# Mutational analysis of an antibody Fv designed against a Thiocapsa sporulation domain protein

The target is a sporulation domain protein from an unclassified Thiocapsa, possibly a single domain of it, with the sequence: MPTSTTGKGFAVQVGSFKRAADAERLKAELALLGISSRVEVATVPGGDTYHRVRTGPYADKAAVEKVRALLKRNGKDAMTIPIK

The starting binder is an antibody Fv with the sequence: VH: QVQLVQSGAEVKKPGASVKVSCKASGYTFTYYNISWVRQAPGQGIEWMGWINPKSGDTNYAQKVQGRVTMTTDRSTSTAYMDLRSLRSDDTAVYYCAREHPLLGDGPPSETSTQVWGQGTTVTVSS VL: DVVMTQSPLSLPVTLGQPASISCRSSQSLYLAGLIALLNWFQQRPGQSPRRLIYKIINRDSGVPDRFSGSGSGTDFTLKISRVEAEDVGFYYCMQDFDEPPTFGGGTKVEIK

Backbone model:
Amino acid sequence: MPTSTTGKGFAVQVGSFKRAADAERLKAELALLGISSRVEVATVPGGDTYHRVRTGPYADKAAVEKVRALLKRNGKDAMTIPIK
Amino acid sequence: QVQLVQSGAEVKKPGASVKVSCKASGYTFTYYNISWVRQAPGQGIEWMGWINPKSGDTNYAQKVQGRVTMTTDRSTSTAYMDLRSLRSDDTAVYYCAREHPLLGDGPPSETSTQVWGQGTTVTVSS
Amino acid sequence: DVVMTQSPLSLPVTLGQPASISCRSSQSLYLAGLIALLNWFQQRPGQSPRRLIYKIINRDSGVPDRFSGSGSGTDFTLKISRVEAEDVGFYYCMQDFDEPPTFGGGTKVEIK
Repeated sequence: MPTSTTGKGFAVQVGSFKRAADAERLKAELALLGISSRVEVATVPGGDTYHRVRTGPYADKAAVEKVRALLKRNGKDAMTIPIK
Repeated sequence: QVQLVQSGAEVKKPGASVKVSCKASGYTFTYYNISWVRQAPGQGIEWMGWINPKSGDTNYAQKVQGRVTMTTDRSTSTAYMDLRSLRSDDTAVYYCAREHPLLGDGPPSETSTQVWGQGTTVTVSS
Repeated sequence: DVVMTQSPLSLPVTLGQPASISCRSSQSLYLAGLIALLNWFQQRPGQSPRRLIYKIINRDSGVPDRFSGSGSGTDFTLKISRVEAEDVGFYYCMQDFDEPPTFGGGTKVEIK
């Protein structure tokens, strides 16, 4: 479990896609559930570009676990990302 | 038309089991969770659990944990709720309901329309 | 578990008059970036429940515009602007924000 050493919180990554359209679809589906998200673009070692769908920030691990449980119920295993 | 059609009424004795079916039609069965709720006579509505027909994942209400099994049969698009060790306070109308689309499955919907079965009356009496 | 408390338990109303039903949660249904999954259901006599409102304010498909939802945090309201005969029945709030989902105890709407 990642730990925020500054207390600034956590993001939850719901998906990571090579195609922007797939990320935008997930973002729209999350909005229908009432979950705000954003698409962040990242290039990984090796040069591939990914479109990451992230929610948050959330203040603490309890908030993260609530969000992750909601996502799991709806078919997604999500990753916890500490925010610096 | 999206429909959930449940099996017929059941009368059981304490200690028996009941298995209620919920046949889905008019949509892609694996794109939506099925939840089960019940309503005792003259009482409010109590959630019992849900099942993801794609993954088989389940989550059961604490009150029925250990006595309930929820399953699906994809080939017949049917969900089942099996409640064991019946007590008189299990007397209720049991409903299945289709939840909103699972994330990443199916086409986007303009609205998330929830659909309920017609209910199955289960009576537990000596 | 989150307890949902409805008031009133019984609501006799004259046809054409407004009705208002309150629902209070035992815990805040707030988290930044999440819209509270607070729903309202109608159950007409002898029928299955039917969702009227989802995410506090959104009417489900086919629900007349005389139904509206509002609220935040722990306090939520369902309003019927002008009650019609077909509105008789029980109304339930339901939170699907924290596991397990929980329903209010219900409000019986009847014509006096």

The site comprises two target helices, one bearing L26 to L33 and the other A63 to N74, together with loop residues including G34, I35, S36, Y58 and K76. It mixes hydrophobic surface with charged side chains, among them K66, K72 and R73. Target residues carry no prefix, while H: and L: mark the binder's heavy and light chains, numbered sequentially rather than by an antibody scheme. All structures and outcomes here are computed predictions, untested by experiment. Each mutant is compared with its parent, the best design up to that point.

## 1. Position H:106

The first mutation is G to A at position H:106 in CDR-H3, where the glycine backbone hydrogen bonds to R25. Scored against the target, the mutant shows essentially no change in predicted affinity, and the parent is kept. Alanine makes no lasting contact, which suggests that the bond contributes little.

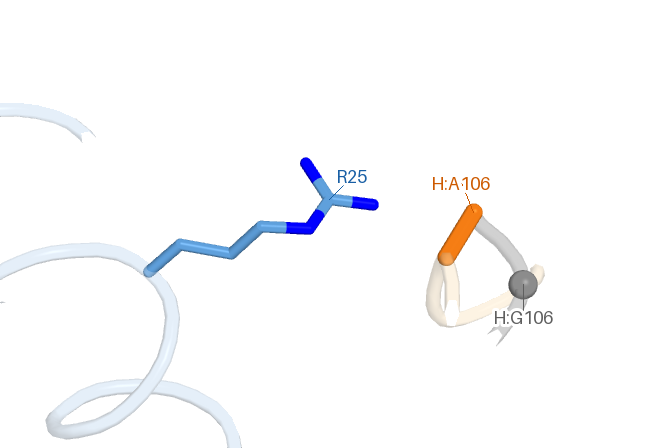
G to A at position H:106 near R25, with the old side chain gray, the new one orange and target residues blue. Only one of the repeated predictions is pictured each time, with dashes for its possible hydrogen bonds; some don't hold up in repeat predictions, and the text doesn't count them.

## 2. Positions H:57, H:103 and L:34

This mutant combines D to K at position H:57, L to R at H:103 and L to I at L:34. In the parent, H:D57 forms a salt bridge with K72, and L:L34 rests against I35 and V67. H:L103, in CDR-H3, nestles among L26, E29, L30, L33, N74 and K76, sharing a backbone hydrogen bond with N74.

With all three mutations, the complex is predicted to be far less stable, and none is kept. No reliable binding geometry emerges. Placing positive charge beside K72 or among the leucines could be responsible, but the effects cannot be separated.

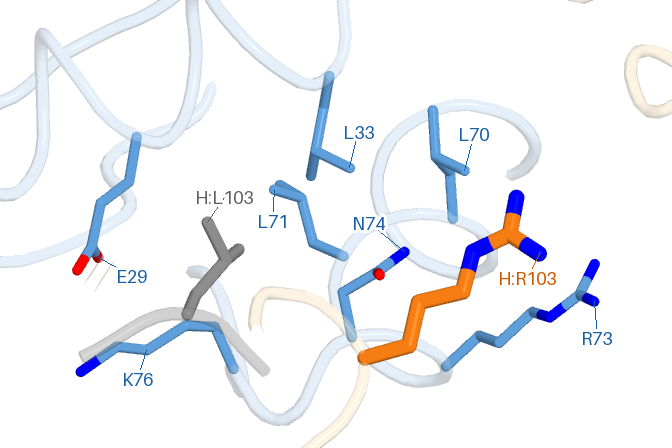
L to R at position H:103, overlaid on the parent's pose near E29, L33 and N74.

## 3. Position H:103

L to S at position H:103 alters only the leucine that lies against L26, L30 and L33. The mutant's predicted binding is severely impaired, so leucine stays. The binder can no longer be placed with confidence, probably because a small polar side chain cannot fill this largely hydrophobic pocket.

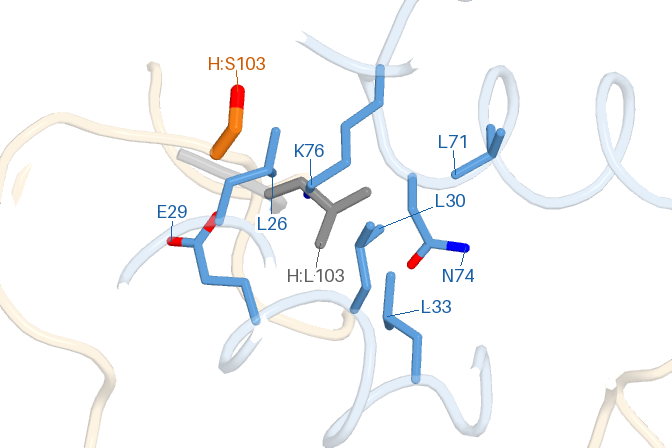
L to S at position H:103, with L26, L30, L33 and N74.

## 4. Position H:103

L to Q at position H:103 offers the same pocket a side chain closer to leucine in size. The computed result is a large loss in affinity, and the parent stands. The binding mode is again uncertain. Size alone appears insufficient, plausibly because burying an amide sacrifices its hydrogen bonds to water.

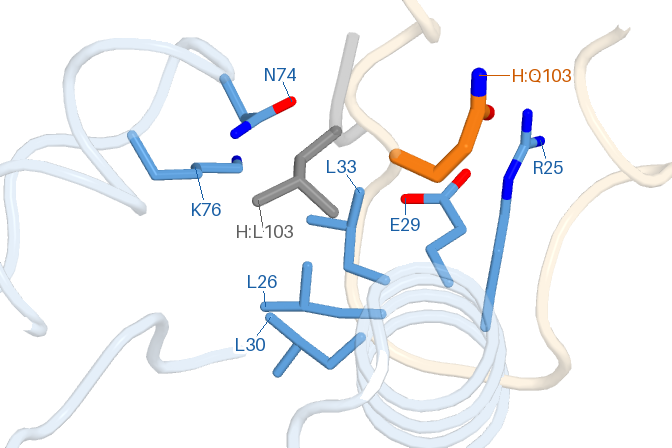
L to Q at position H:103, overlaid on the parent's pose near L26, L30 and L33.

## 5. Positions H:103, L:31 and L:97

L to P at position H:103 accompanies L to P at L:31 and F to H at L:97. Besides the pocket leucine, these replace a CDR-L1 contact with Y58 and A63 and a CDR-L3 contact with K66. Assuming the binder acquires them, the complex is expected to be much less stable, so they are discarded. No dependable pose is found. Proline restricts the backbone and lacks an amide hydrogen, so either proline could distort its loop.

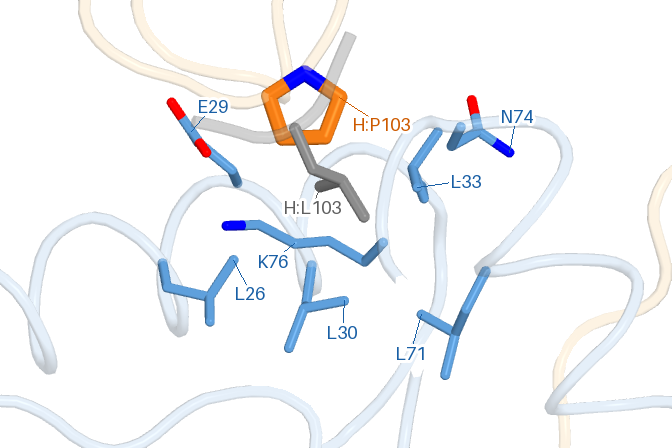
L to P at position H:103, overlaid on the parent's pose near L30, L33 and N74.

## 6. Position H:50

W to Q at position H:50 removes a CDR-H2 ring that lies against R73. Predicted binding is about unchanged, and tryptophan remains. Glutamine still touches R73 and hydrogen bonds to its backbone. Elsewhere, L:L37 reaches L33 and the L:D96 backbone bonds to R73, while H:E99 loses its salt bridge to that arginine. These changes may roughly cancel.

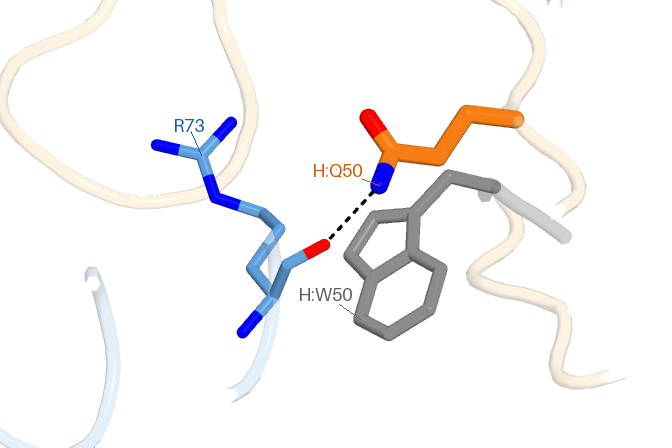
W to Q at position H:50, with R73.

## 7. Positions H:103, H:108 and L:97

The mutations are L to E at position H:103, P to E at H:108 and F to W at L:97. The original residues respectively fill the pocket, graze R25 and lean on K66. Against the target, this mutant shows a large predicted loss in affinity and is dropped. Its placement is unresolved. A carboxylate among leucines is a likely cause, consistent with the serine and glutamine mutants, although the other mutations may contribute.

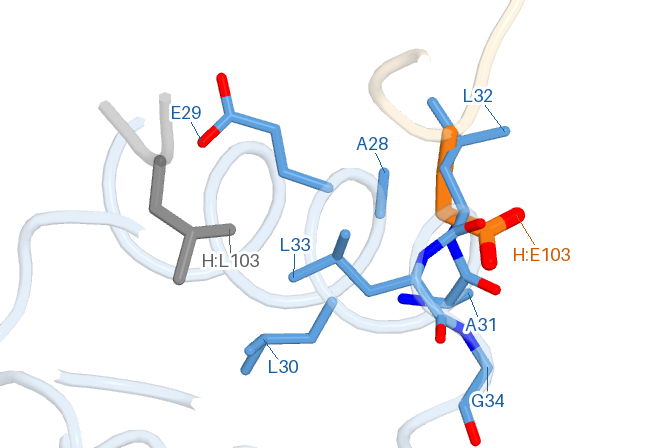
L to E at position H:103, overlaid on the parent's pose near E29, L32 and L33.

## 8. Position L:33

G to F at position L:33 adds a side chain to a CDR-L1 residue whose only contact is a backbone hydrogen bond with S36. With this mutation, the complex is predicted to be more stable, and the mutant becomes the parent. Phenylalanine preserves the bond and settles against S36, G56, P57 and Y58. The gain probably comes from covering surface that glycine cannot reach.

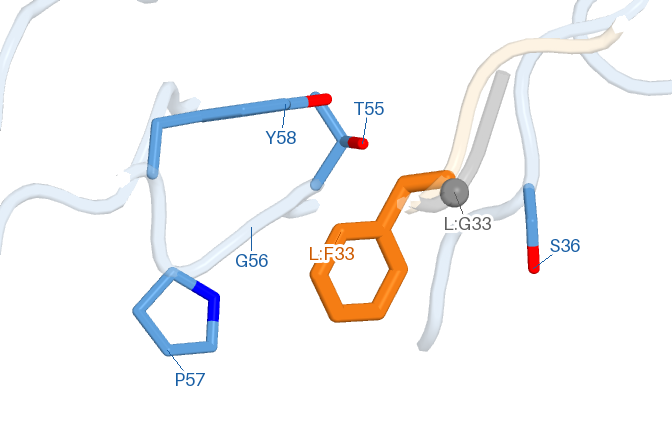
G to F at position L:33, with S36, G56, P57 and Y58.

## 9. Positions H:103, L:33 and L:35

L to I at position H:103 reshapes the pocket residue, F to G at L:33 removes the ring beside Y58, and I to V at L:35 shortens a residue that touches G34 and bonds to its backbone. In terms of predicted binding, the mutant is impaired, and the parent is retained.

Valine keeps the G34 contacts, but glycine holds only the S36 bond, and isoleucine loses L26, E29 and L30. Losing the ring could suffice to explain the result, so the cost of isoleucine is unknown.

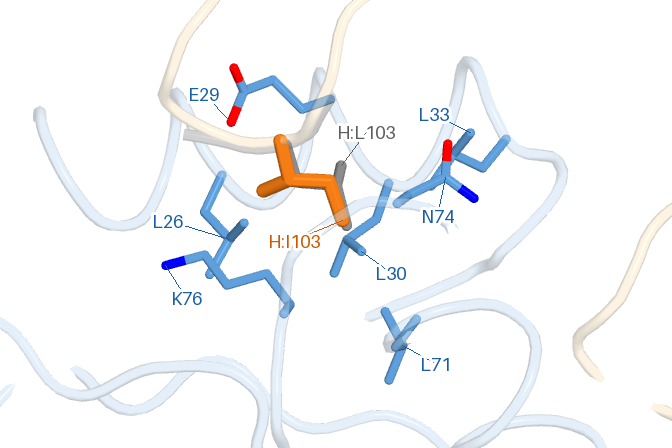
L to I at position H:103, with L26, L30, L33, N74 and K76.

## 10. Position L:55

K to R at position L:55 replaces a CDR-L2 lysine that hydrogen bonds to the backbones of A31 and L32. Computed affinity hardly changes, and lysine stays. Arginine keeps the L32 bond and trades the other for contact with L32 and G34, apparently an even exchange.

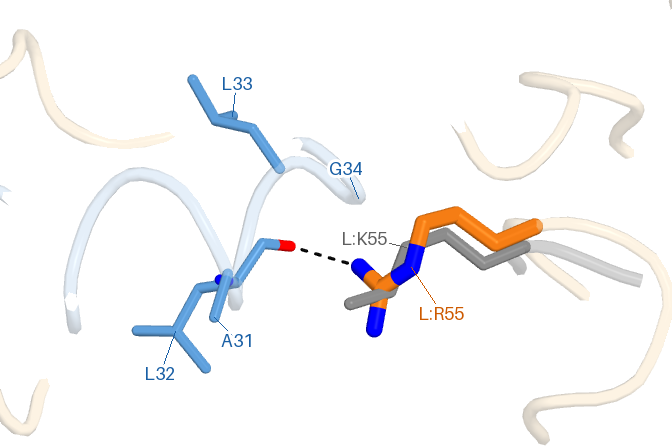
K to R at position L:55, with A31, L32 and G34.

## 11. Position L:31

L to N at position L:31 puts a polar residue where leucine meets Y58 and A63. Should the binder acquire it, the modelled complex is less stable, so leucine is kept. Asparagine only brushes those residues, and L:L34 also loses contact with Y58. This patch seems to prefer a nonpolar partner.

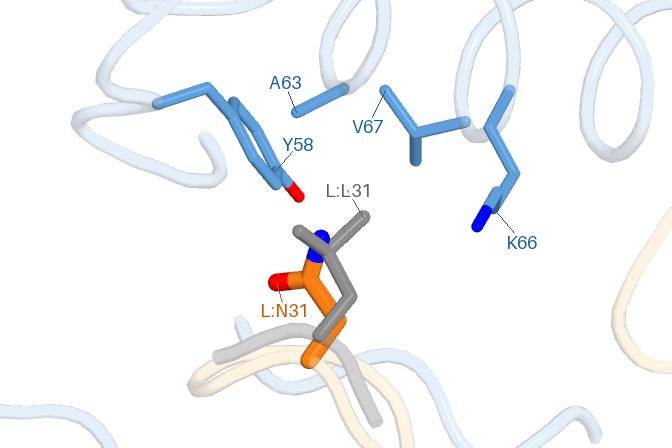
L to N at position L:31, with Y58, A63, K66 and V67.

## 12. Position L:98

D to R at position L:98 reverses the charge of the CDR-L3 residue that forms a salt bridge with K66. Binding is predicted to be greatly impaired, and aspartate is retained. Arginine still lies against K66, but two positive charges now sit close together. Replacing attraction with repulsion is the likely explanation.

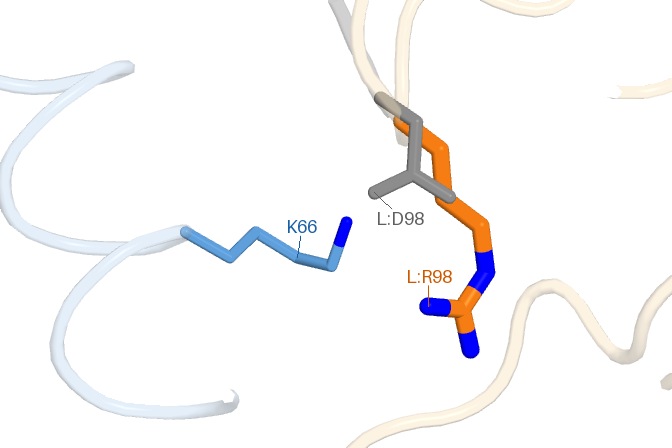
D to R at position L:98, with K66.

## 13. Positions H:33, H:106 and L:101

This mutant carries N to T at position H:33, G to R at H:106 and P to L at L:101. In the parent, H:N33 of CDR-H1 hydrogen bonds to the R73 backbone, H:G106 has no persistent contact, and L:P101 of CDR-L3 skims R73. Scored against the target, the mutant shows a predicted gain in affinity, and all three mutations are carried forward.

Threonine preserves the bond, leucine presses against R73, and arginine forms a salt bridge with E29 despite approaching R25. H:W50 gains contact with K72 and the L:D96 backbone bonds to R73, while H:E99 loses its salt bridge and H:D57 nears the like-charged D77. Closer packing and the new ion pair may both help, but no single mutation can be credited.

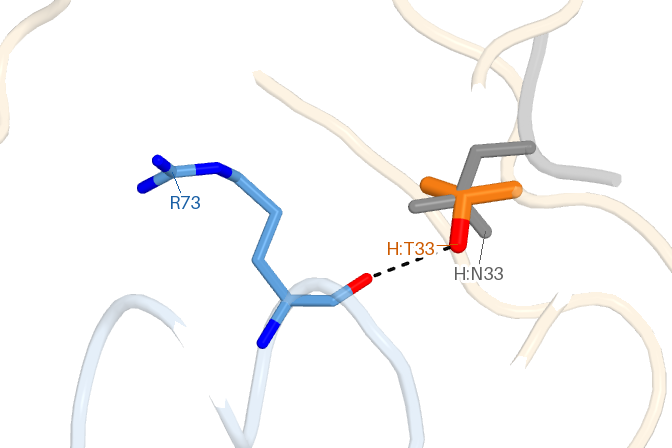
N to T at position H:33, with R73.

## 14. Positions L:31, L:33 and L:99

L to I at position L:31 and F to N at L:33 change two neighbours of Y58, while E to V at L:99 replaces a salt bridge partner of R73. With this set, the complex is expected to be less stable, and the parent stands.

Isoleucine touches Y58 and K66, and L:F97 reaches L70. Asparagine bonds to the S36 and P57 backbones but covers less of the patch, valine makes no steady contact, and H:W50 leaves K72. Losing the ring or the salt bridge could account for the decline.

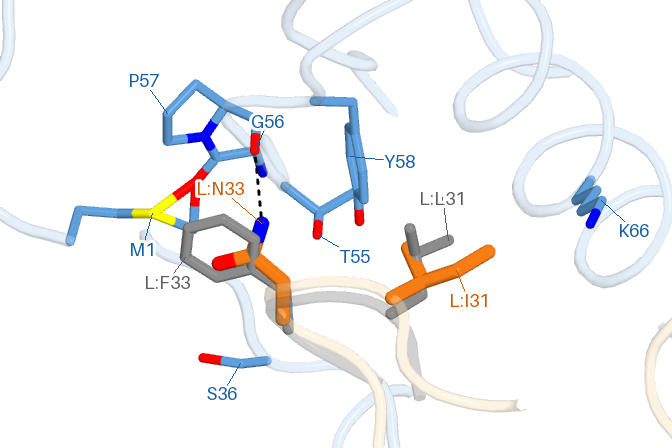
F to N at position L:33 and L to I at L:31, with S36, P57, Y58 and K66.

## 15. Positions H:104, H:106 and L:96

The mutations are G to I at position H:104, R to V at H:106 and D to Y at L:96. The glycine backbone bonds to E29, while H:R106 and L:D96 form salt bridges with E29 and R73 respectively. Modelled binding is impaired, and the mutant is set aside.

Isoleucine adds packing against R25, L26 and E29, and tyrosine touches L70 and hydrogen bonds to R73. However, valine makes no lasting contact, both salt bridges vanish, and H:L103 loses its backbone bond with N74. The added packing apparently fails to compensate.

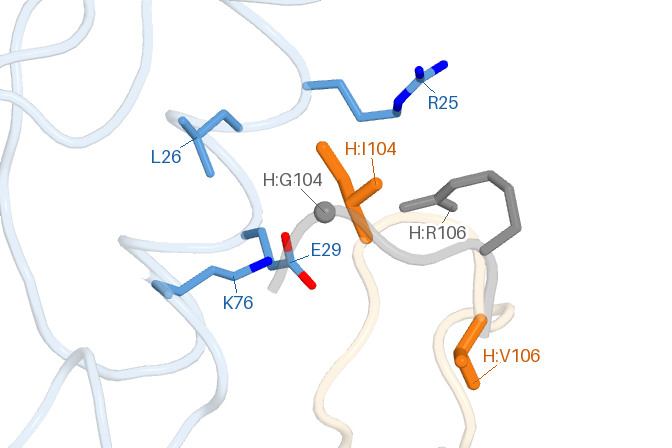
G to I at position H:104 and R to V at H:106, with R25, L26 and E29.

## 16. Position H:102

L to Y at position H:102 enlarges a CDR-H3 residue resting on N74. The prediction is a loss in affinity, so leucine remains. Tyrosine keeps that contact and also reaches G75, which leaves the loss unexplained.

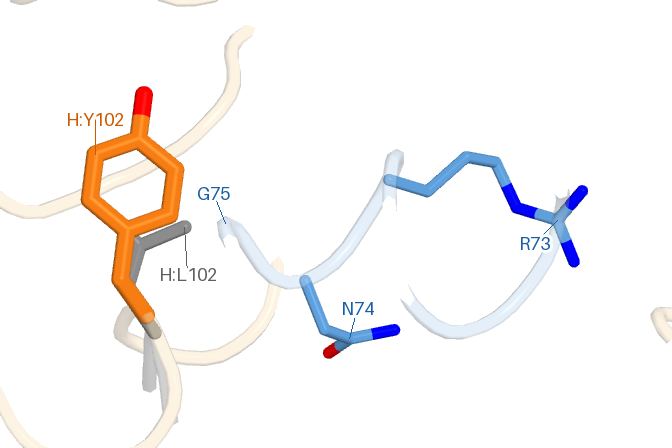
L to Y at position H:102, with R73, N74 and G75.

## 17. Position H:100

H to G at position H:100 removes a CDR-H3 side chain that, in this parent, only grazes L33 and N74. Assuming the binder acquires it, the complex is predicted to be more stable, and the mutant becomes the parent. Glycine has no persistent contact to explain the gain, though it may relieve crowding or strain in the loop.

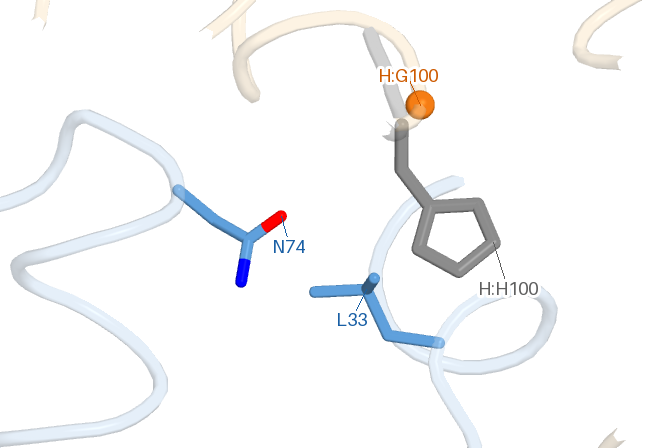
H to G at position H:100, with L33 and N74.

## 18. Position L:32

A to P at position L:32 constrains a CDR-L1 residue that scarcely reaches Y58. Predicted binding is essentially unchanged, and alanine is kept. Proline makes the same marginal contact, suggesting that this side chain matters little to the interface.

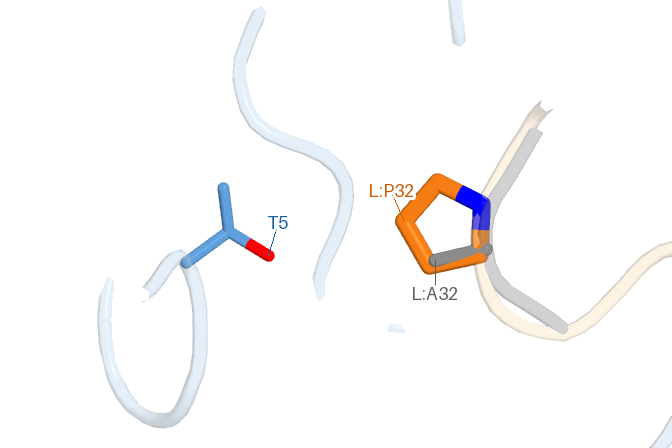
A to P at position L:32, with T5.

## The resulting design and what the predictions favor

The best design is mutant 17, predicted to bind far better than the starting Fv, with a confidently modelled interface. It carries H:T33, H:G100, H:R106, L:F33 and L:L101, and its sequence is: VH: QVQLVQSGAEVKKPGASVKVSCKASGYTFTYYTISWVRQAPGQGIEWMGWINPKSGDTNYAQKVQGRVTMTTDRSTSTAYMDLRSLRSDDTAVYYCAREGPLLGDRPPSETSTQVWGQGTTVTVSS VL: DVVMTQSPLSLPVTLGQPASISCRSSQSLYLAFLIALLNWFQQRPGQSPRRLIYKIINRDSGVPDRFSGSGSGTDFTLKISRVEAEDVGFYYCMQDFDEPLTFGGGTKVEIK

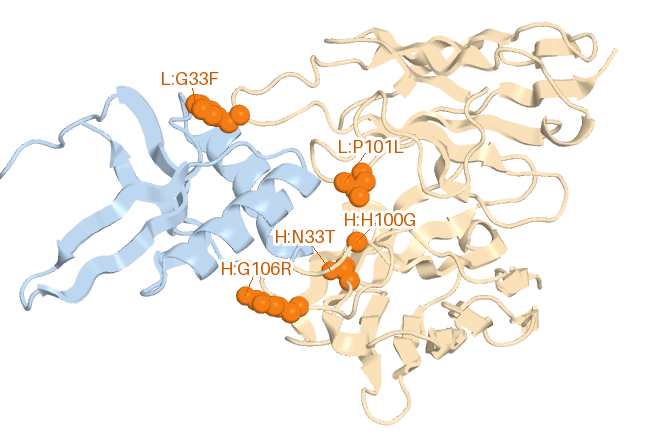
The final complex, with the target pale blue, the binder pale orange and side chains differing from the start as orange spheres.

The predictions favor hydrophobic side chains on two patches: leucine at H:103 in the pocket lined by L26, L30 and L33, and leucine at L:31 with phenylalanine at L:33 around Y58. Backbone hydrogen bonds from H:103, L:33 and L:35 to N74, S36 and G34 probably hold these loops in register.

They also favor acidic partners for the basic helix. The evidence is clearest for L:D98 opposite K66, since H:D57 at K72, and L:D96 and L:E99 at R73, are mutated only in combinations. Glycine is preferred to histidine at H:100. H:T33, H:R106 and L:L101 are supported only as a group, and the arginine's bridge to E29 does not persist in the final complex.

Positions H:50, L:32 and L:55 tolerate the substitutions tried. The predictions argue against tyrosine at H:102 and asparagine at L:31, and most strongly against a polar residue at H:103 or a positive charge facing K66.